A nanobody against an iron-containing alcohol dehydrogenase

A glutamate projected from a helix at the centre of this site, with charged and nonpolar neighbours on either side. It belonged to the iron-containing alcohol dehydrogenase of Kandleria vitulina, and the binder facing it was a nanobody of 126 residues. All structures and effects described here came from computer predictions and comparisons between them, not from experiments.

Target sequence, possibly one domain of the enzyme: MNVYKNPTCFSRWSVRPRWMKHVLSEKTVDRFVKYGVNVFNIDPSLDKMDIANKAIEETYKFFESINIPMHLREVGIDESRIDEMAHHVAINEGLDEAWVPLQEKDISDIFRASL

Starting nanobody: QVQLQESGGGLVQAGGSLRLSCAASGGDYDFRAEAWFRQAPGKAREFAAGIRIFTEYPDYEDSVKGRFTISRDNAKNTMYLQMNSLKPEDTAVYYCAAVDPFGDSYDYNENDFAYWGKGTQVTVSS

Structure prediction before any mutation:
């Protein structure tokens, strides 16, 4: 997909590592550990939270390395659009059906962290 | 040219607290990691505390864990070290450091750090 022609796809890639940071917890860590070990070959003997945080860092680095703009401001999105964007996601996506159920405020926090 | 400037050092009695600051200027790079190193009189410089810039995940040398808290204010491009329950053995020059923009450090090896402040003296009297 050509990221310069599809700002919505672009925004999702910029947001993904912030979503990972937002949902990481003692309850969710095992899936991040599996991801980090299998995708990035992170040492499985490390503490689980260390593995998970490293996996999130490596995800960010990977997207950056393929020239994904890592901040929403780079694609013309600023603070004024965040609440509207979060509302649209909340009414159009099954947030309560996701692996980690989210509310609209979670989405706005994640978008704001992506500016 | 990236520059790091420490502040907040000084003389404090044992059991007291200090807050060190490290302001970064002169560049637009997102460092992957920043850290505080310290050098006590007659000793090698050693890692004290580090922080991942993106995840904000901290790491601490064992002797300061539970007493020191590292944090960052990304809007001010400033790293902090809150030092509580200070002991005479915490007496040292404290340096802030950042990795090269193309580098990284998960183990906080001193040799991974490209940018260094001039240091700030912390003296803890008994």

Numbering runs sequentially along each chain rather than following an antibody scheme. That glutamate was the target's Glu57, on a helix that also presented Asp50, Asn53, Lys54, Tyr60, Lys61 and Glu64. Another helical segment supplied Pro17, Arg18 and Lys21. The nanobody approached with all three of its binding loops: CDR1 (around position 32), CDR2 (the 50s) and CDR3 (around 100 and beyond). Mutations always refer to the nanobody. Each variant was compared with the reference, the best design up to that point, which was initially the starting sequence.

The first variant was T55L + P58T + D100S. The nanobody's Thr55 had rested against the target's Ile56 and Glu57 and hydrogen-bonded to the latter, while its Pro58 and Asp100 had no lasting contacts. Computed binding went down sharply, and the complex could not be modelled reliably. Leucine lacks threonine's hydroxyl, and removing a proline can loosen a loop, but the loss could not be assigned to any one mutation.

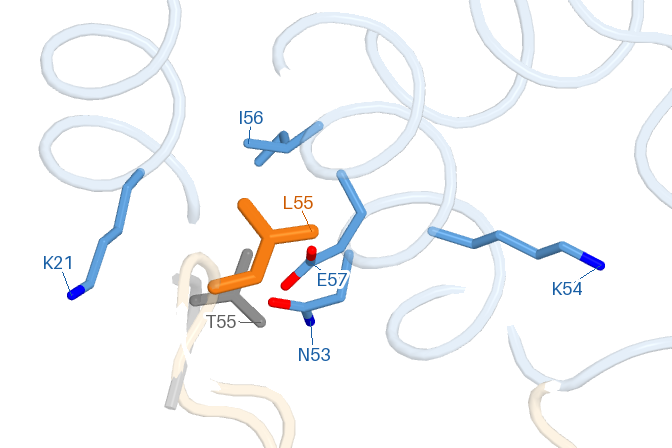
T55L, laid onto the earlier pose near the target's Ile56 and Glu57, with the old side chain in gray, the new one in orange and target residues in blue. In every panel, a dashed line is a polar contact in that particular model; the text follows the consensus of the predictions, so the two can differ.

S105G removed the side chain of a CDR3 serine that had no steady partner on the target. The predicted effect was strongly negative, with no trustworthy placement of the binder. Lost contacts could not explain this, although glycine may have made the loop too flexible.

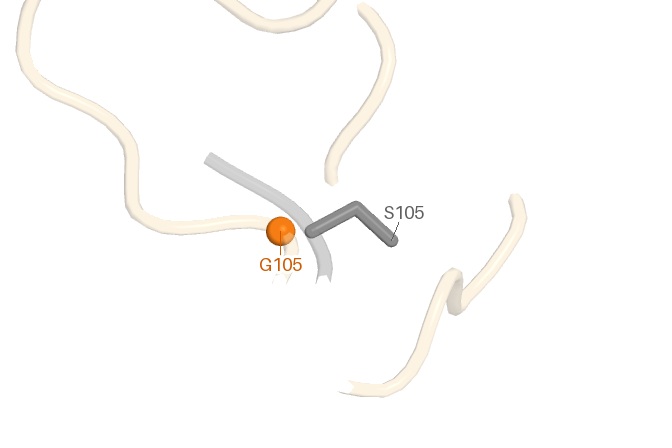
S105G, with no target residue near enough to be drawn.

R52K exchanged one positive residue for another in CDR2, where the arginine had lain against the target's Glu57 and formed a salt bridge with it. The variant was a far poorer predicted binder, and its position on the target was uncertain. Charge alone was apparently insufficient: arginine reaches farther than lysine and offers a flat group with several hydrogen-bond donors.

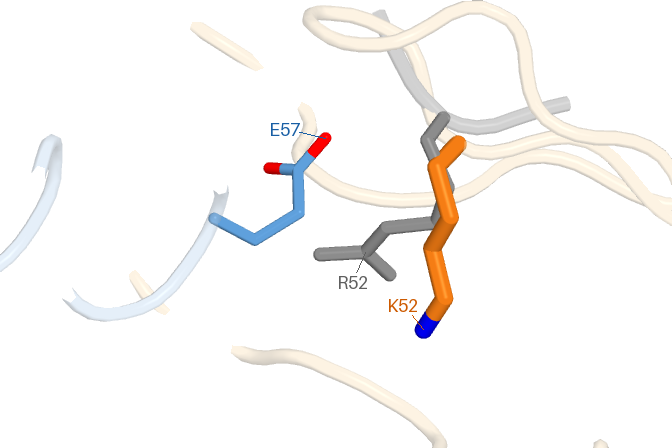
R52K beside the target's Glu57.

Y57E replaced a nanobody tyrosine that had touched the target's Asp50 and Asn53 and hydrogen-bonded to Asp50. The calculation strongly disfavored it and gave no dependable binding arrangement. The mutation probably both removed a useful ring and brought a negative charge toward an aspartate.

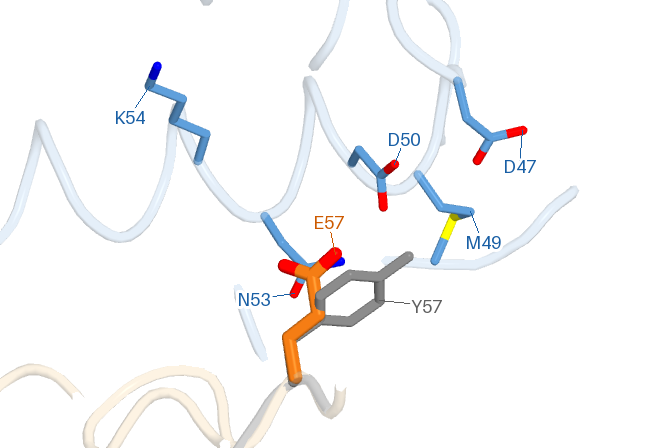
Y57E, laid onto the earlier pose near the target's Met49, Asp50 and Asn53.

Y29D + D100T + G103L altered one position in CDR1 and two in CDR3, none in regular contact with the target. This variant was a better predicted binder and became the reference, carrying all three mutations forward. The new residues made no steady contacts either, and the nanobody's Arg32 stopped leaning on the target's Lys61. Relief of that like-charge encounter, or a change in loop shape, might have helped, but the mutations' individual contributions were unknown.

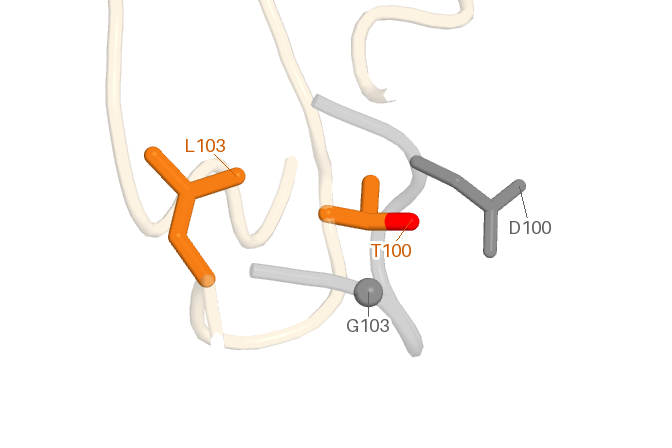
G103L and D100T, with the old binder laid onto the new pose and no target residue within drawing range.

P101E changed a CDR3 proline that had no persistent contact with the target. Computed binding went up, and the mutation was kept in the new reference. Glu101 found no partner itself, but the nanobody's Phe54 now nestled against the target's Lys21. The benefit was presumably indirect, perhaps because removing proline's backbone constraint let the loops settle differently.

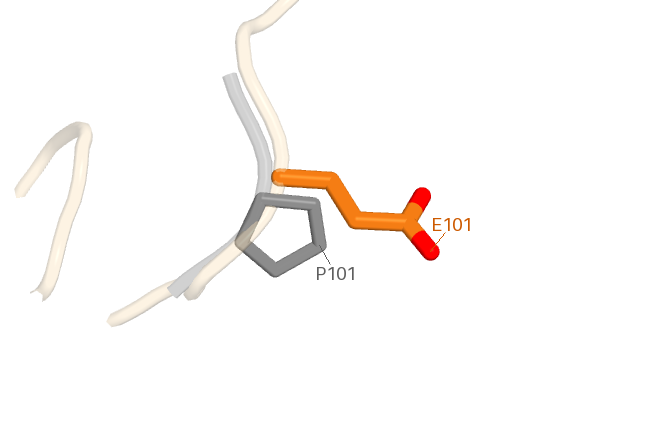
P101E, with no target residue close enough to appear.

S105G was then tried on this reference, in which the serine just grazed the target's Lys54. The variant was expected to be a weaker binder. Glycine still brushed Lys54, but the nanobody's Tyr57 lost a contact it had by then acquired with the target's Met49. With glycine disfavored in both backgrounds, the serine seemed to matter more for loop shape than for direct contact.

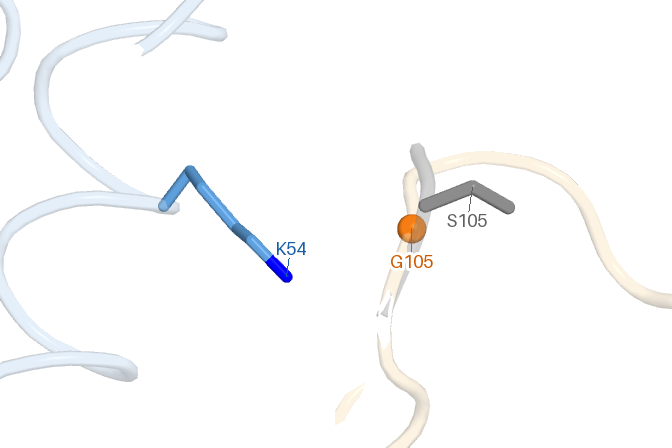
S105G next to the target's Lys54.

F102L replaced a CDR3 phenylalanine that in the reference lay across the target's Glu57, Tyr60 and Lys61. The predicted effect was large and negative. Leucine still reached Tyr60 and Lys61, but not Glu57. Although the nanobody's Thr55 gained a hydrogen bond to Glu57, its Arg52 lost the salt bridge there, and its Phe54 and Tyr57 lost touch with the target's Lys21 and Met49, respectively. The broad ring likely helped seat the whole interface in a way that a smaller, branched side chain could not.

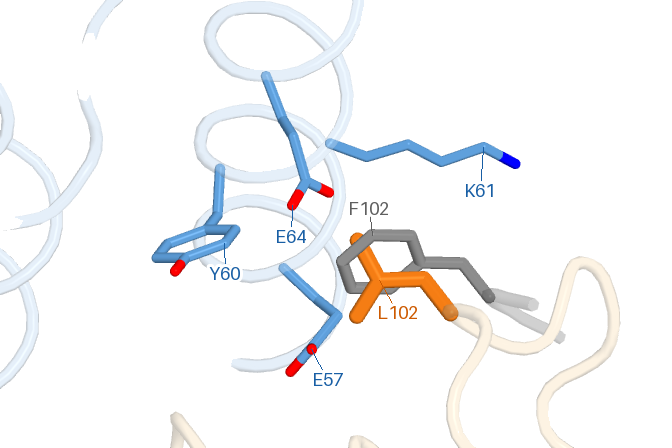
F102L among the target's Glu57, Tyr60, Lys61 and Glu64.

N111E introduced a negative charge farther along CDR3, where the asparagine had not engaged the target. Computed binding was essentially unchanged, and the reference stayed as it was. The glutamate also made no steady contact, consistent with a position outside the interface.

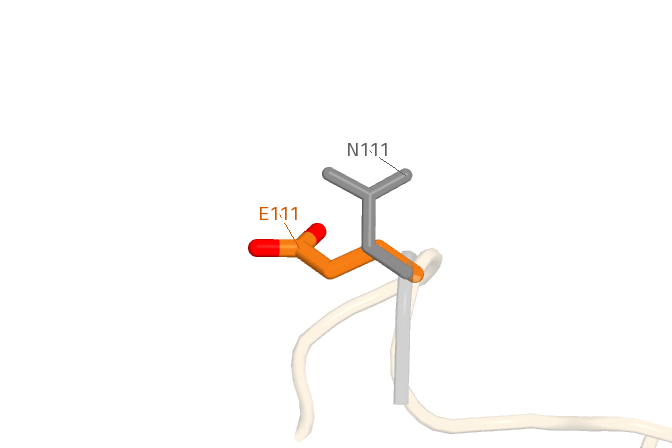
N111E, with no target residue nearby to draw.

R32K changed the CDR1 arginine that formed a salt bridge with the target's Glu64. The calculation neither favored nor disfavored it, so the arginine was retained. Lysine made the same salt bridge. The swap that had been costly at nanobody position 52 was thus tolerated here, probably because this pairing at the edge of the site was less demanding in geometry.

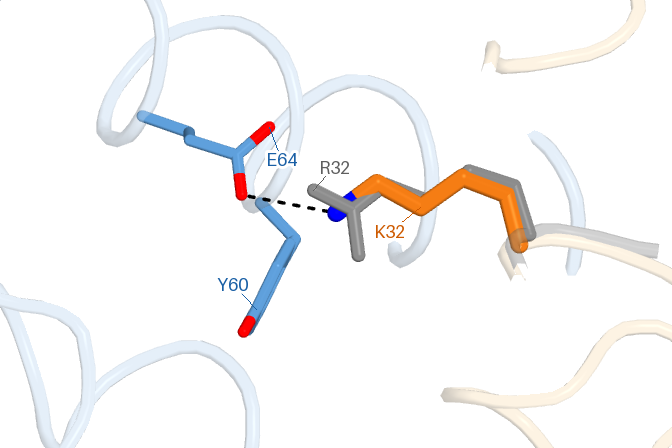
R32K near the target's Tyr60 and Glu64.

Y57A trimmed the nanobody tyrosine that covered the target's Met49, Asp50 and Asn53 and hydrogen-bonded to Asp50. The result was a poorer predicted binder. Alanine touched only Asn53, which the nanobody's Thr55 now also reached, while its Phe54 slipped off the target's Lys21. A methyl group apparently could not stand in for the ring's surface and its hydroxyl.

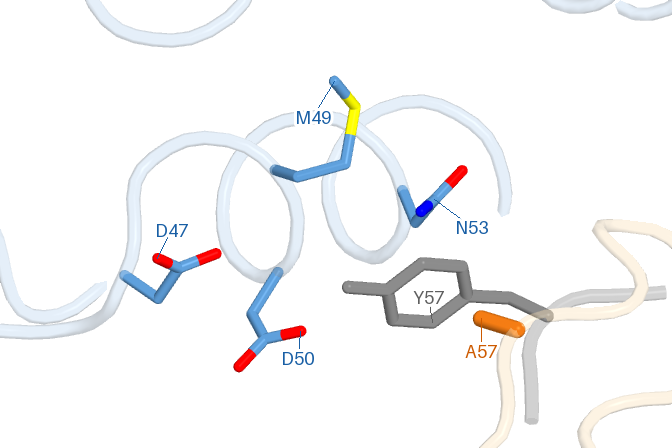
Y57A facing the target's Met49, Asp50 and Asn53.

Y106K put a positive charge in place of a CDR3 tyrosine that now sat against the target's Leu46, Asp50 and Lys54. The predicted effect was neutral, and the mutation was not adopted. Lysine kept contact with Leu46 and Asp50 and formed a salt bridge to the aspartate, but no longer touched Lys54. Elsewhere, the nanobody's Phe54 parted from the target's Lys21, and its Thr55 from Glu57. The new ion pair may simply have offset the lost packing.

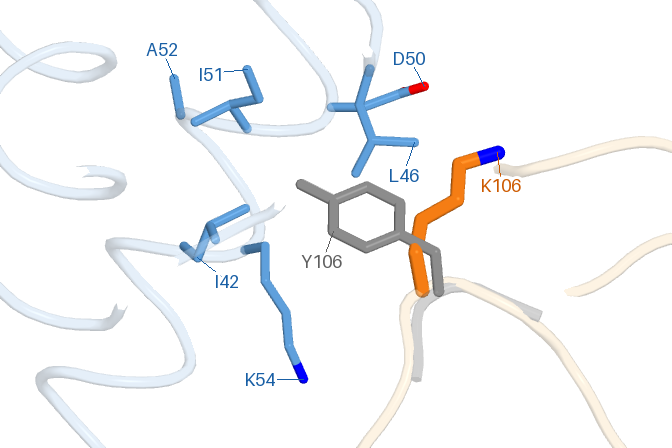
Y106K with the target's Leu46, Asp50 and Lys54 among the surrounding residues.

F54Y added a hydroxyl to the nanobody phenylalanine lodged among the target's Pro17, Arg18, Lys21, Ile56 and Tyr60, where it also made a backbone hydrogen bond to Lys21. The variant was expected to be a much weaker binder, and no credible complex emerged. The ring probably occupied a snug, largely nonpolar pocket with neither room nor a partner for a hydroxyl.

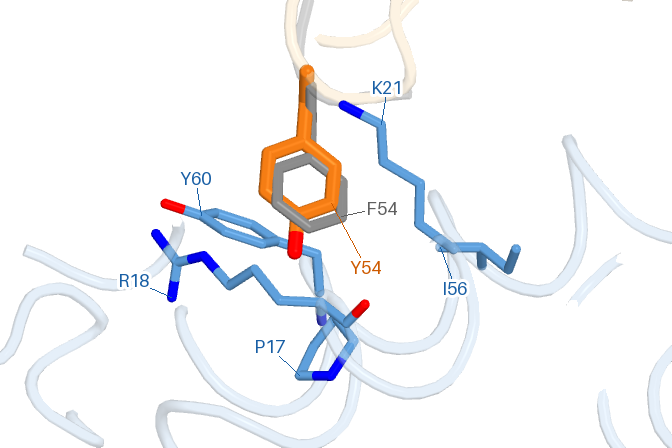
F54Y amid the target's Pro17, Arg18, Lys21, Ile56 and Tyr60.

R52K was revisited in the current reference, where the arginine paired with the target's Glu57 despite lying near the like-charged Lys54. Computed binding dropped steeply. Lysine touched Glu57 without forming a salt bridge, and the nanobody's Phe54 and Thr55 lost their contacts with the target's Lys21 and Glu57, respectively. This supported the earlier inference that arginine's reach and shape mattered as well as its charge.

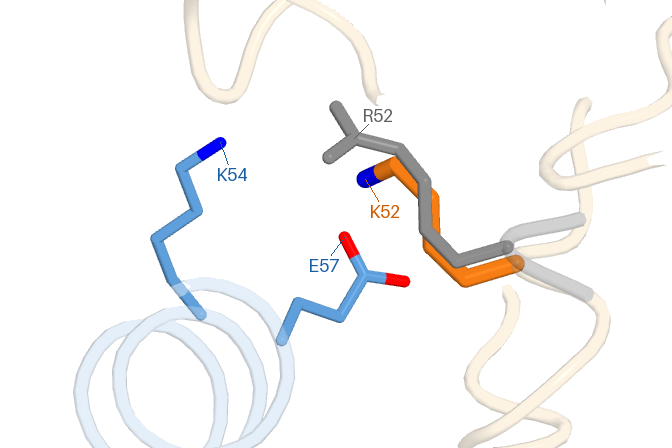
R52K with the target's Lys54 and Glu57.

Y57G removed the entire side chain that had spanned the target's Met49, Asp50 and Asn53. It was heavily disfavored by the calculation, which could not place the nanobody with any certainty. The penalty exceeded that for alanine, possibly because glycine added backbone flexibility to the loss of the ring.

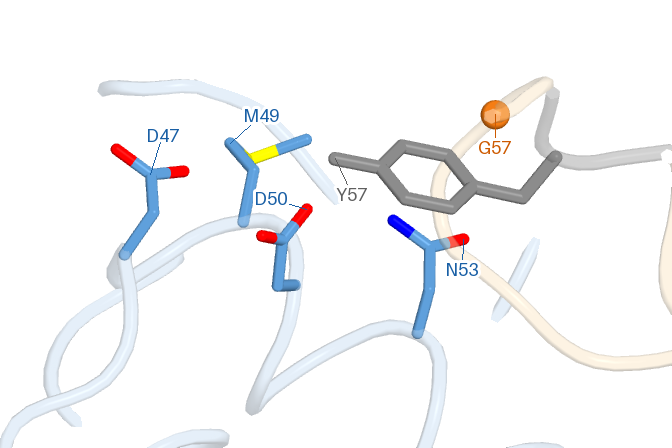
Y57G, laid onto the earlier pose beside the target's Met49, Asp50 and Asn53.

Y57E was also repeated on this reference, replacing the same tyrosine and its hydrogen bond to the target's Asp50. It was a much poorer predicted binder. This time the model showed the glutamate touching and hydrogen-bonding to the target's Asn53, but sitting close to the negative Asp50. Neighbouring CDR2 contacts were rearranged, with Phe54 and Thr55 again leaving the target's Lys21 and Glu57. Repulsion on top of the missing ring would explain why glutamate fared worse than alanine.

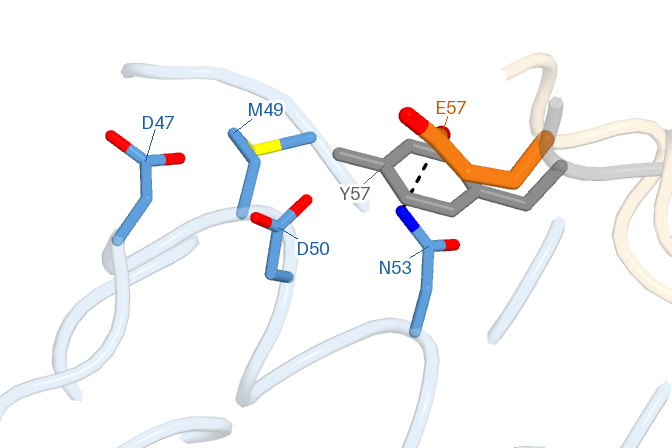
Y57E near the target's Asp47, Met49, Asp50 and Asn53.

R32P substituted proline for the nanobody arginine paired with the target's Glu64. The predicted effect was severely negative, and the binding geometry was left unresolved. Unlike lysine, proline cannot form that salt bridge, and it may also have distorted CDR1. The variant could not separate these explanations.

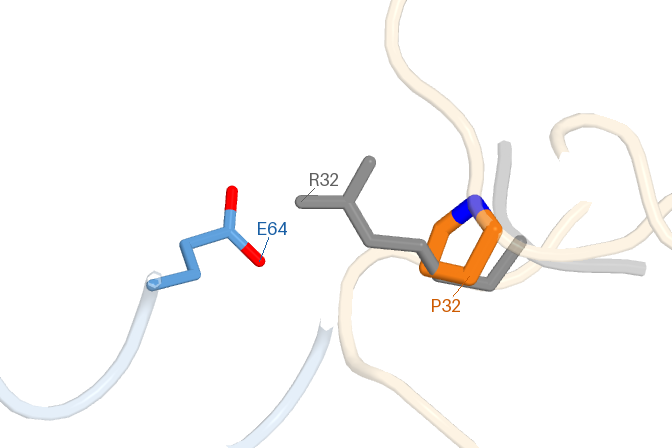
R32P opposite the target's Glu64.

Y106I placed a branched hydrocarbon side chain where the nanobody's tyrosine had met the target's Leu46, Asp50 and Lys54. The calculation favored it, and it became the reference. Isoleucine touched the same residues, so the contacts alone did not explain the gain. It may have fitted more neatly against Leu46 and the hydrocarbon stem of Lys54. Together with the neutral lysine result, this suggested that the position needed no aromatic ring.

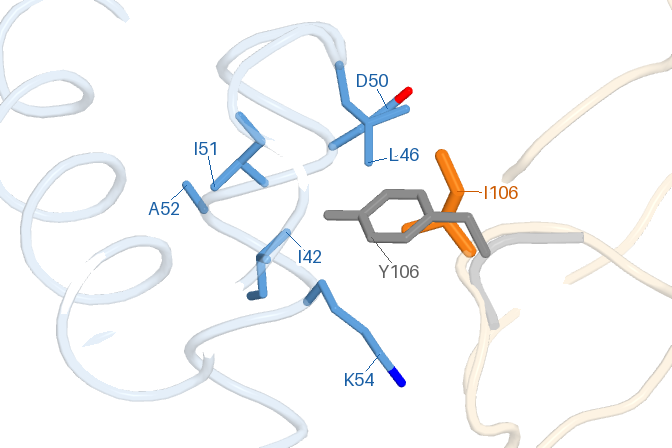
Y106I with neighbouring target residues including Leu46, Asp50 and Lys54.

That variant was the best design overall, carrying Y29D + D100T + P101E + G103L + Y106I. It was expected to be a far stronger binder than the starting nanobody, and its interface was modelled with confidence.

Final nanobody: QVQLQESGGGLVQAGGSLRLSCAASGGDDDFRAEAWFRQAPGKAREFAAGIRIFTEYPDYEDSVKGRFTISRDNAKNTMYLQMNSLKPEDTAVYYCAAVTEFLDSIDYNENDFAYWGKGTQVTVSS

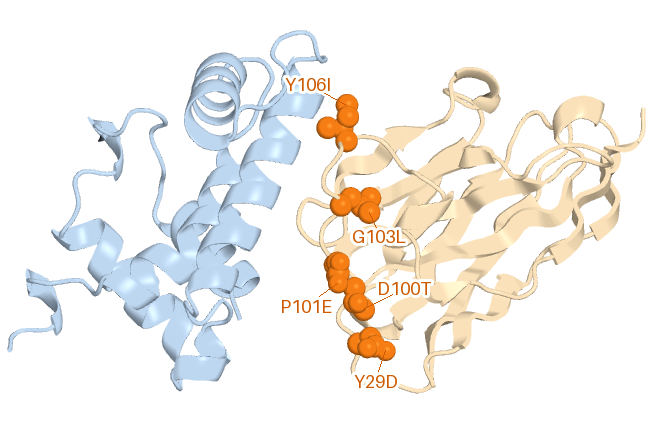
The whole final complex, with the target in pale blue, the nanobody in pale orange and side chains that differ from the start as orange spheres.

Against this target, the predictions favored a core of aromatic side chains around a well-placed arginine. That meant nanobody Phe54 in the pocket between the target's Pro17, Arg18, Lys21, Ile56 and Tyr60; Tyr57 over the target's Met49, Asp50 and Asn53; and Phe102 across the target's Glu57, Tyr60 and Lys61. Between them, the nanobody's Arg52 paired with the target's Glu57.

Toward the edges, the predictions accepted either arginine or lysine at nanobody position 32, facing the target's Glu64, and preferred isoleucine at 106, beside the target's Leu46. The final model also had salt bridges from the nanobody's Glu56 and Asp104 to the target's Lys21 and Lys61, respectively, along with Thr55 against the target's Ile56 and Glu57 and a backbone hydrogen bond from Leu103 to the target's Lys54. None of those interactions was tested in isolation. CDR3 residues with little direct contact mattered too, with glutamate favored over proline at 101 and serine over glycine at 105.

The nanobody changes to avoid, according to the predictions, were lysine at 52, a ring hydroxyl at 54, a small or acidic residue at 57, leucine at 102, proline at 32 and glycine at 105. At the core, even chemically conservative substitutions were costly, so the computed preference was for keeping those side chains exactly and refining the residues around them.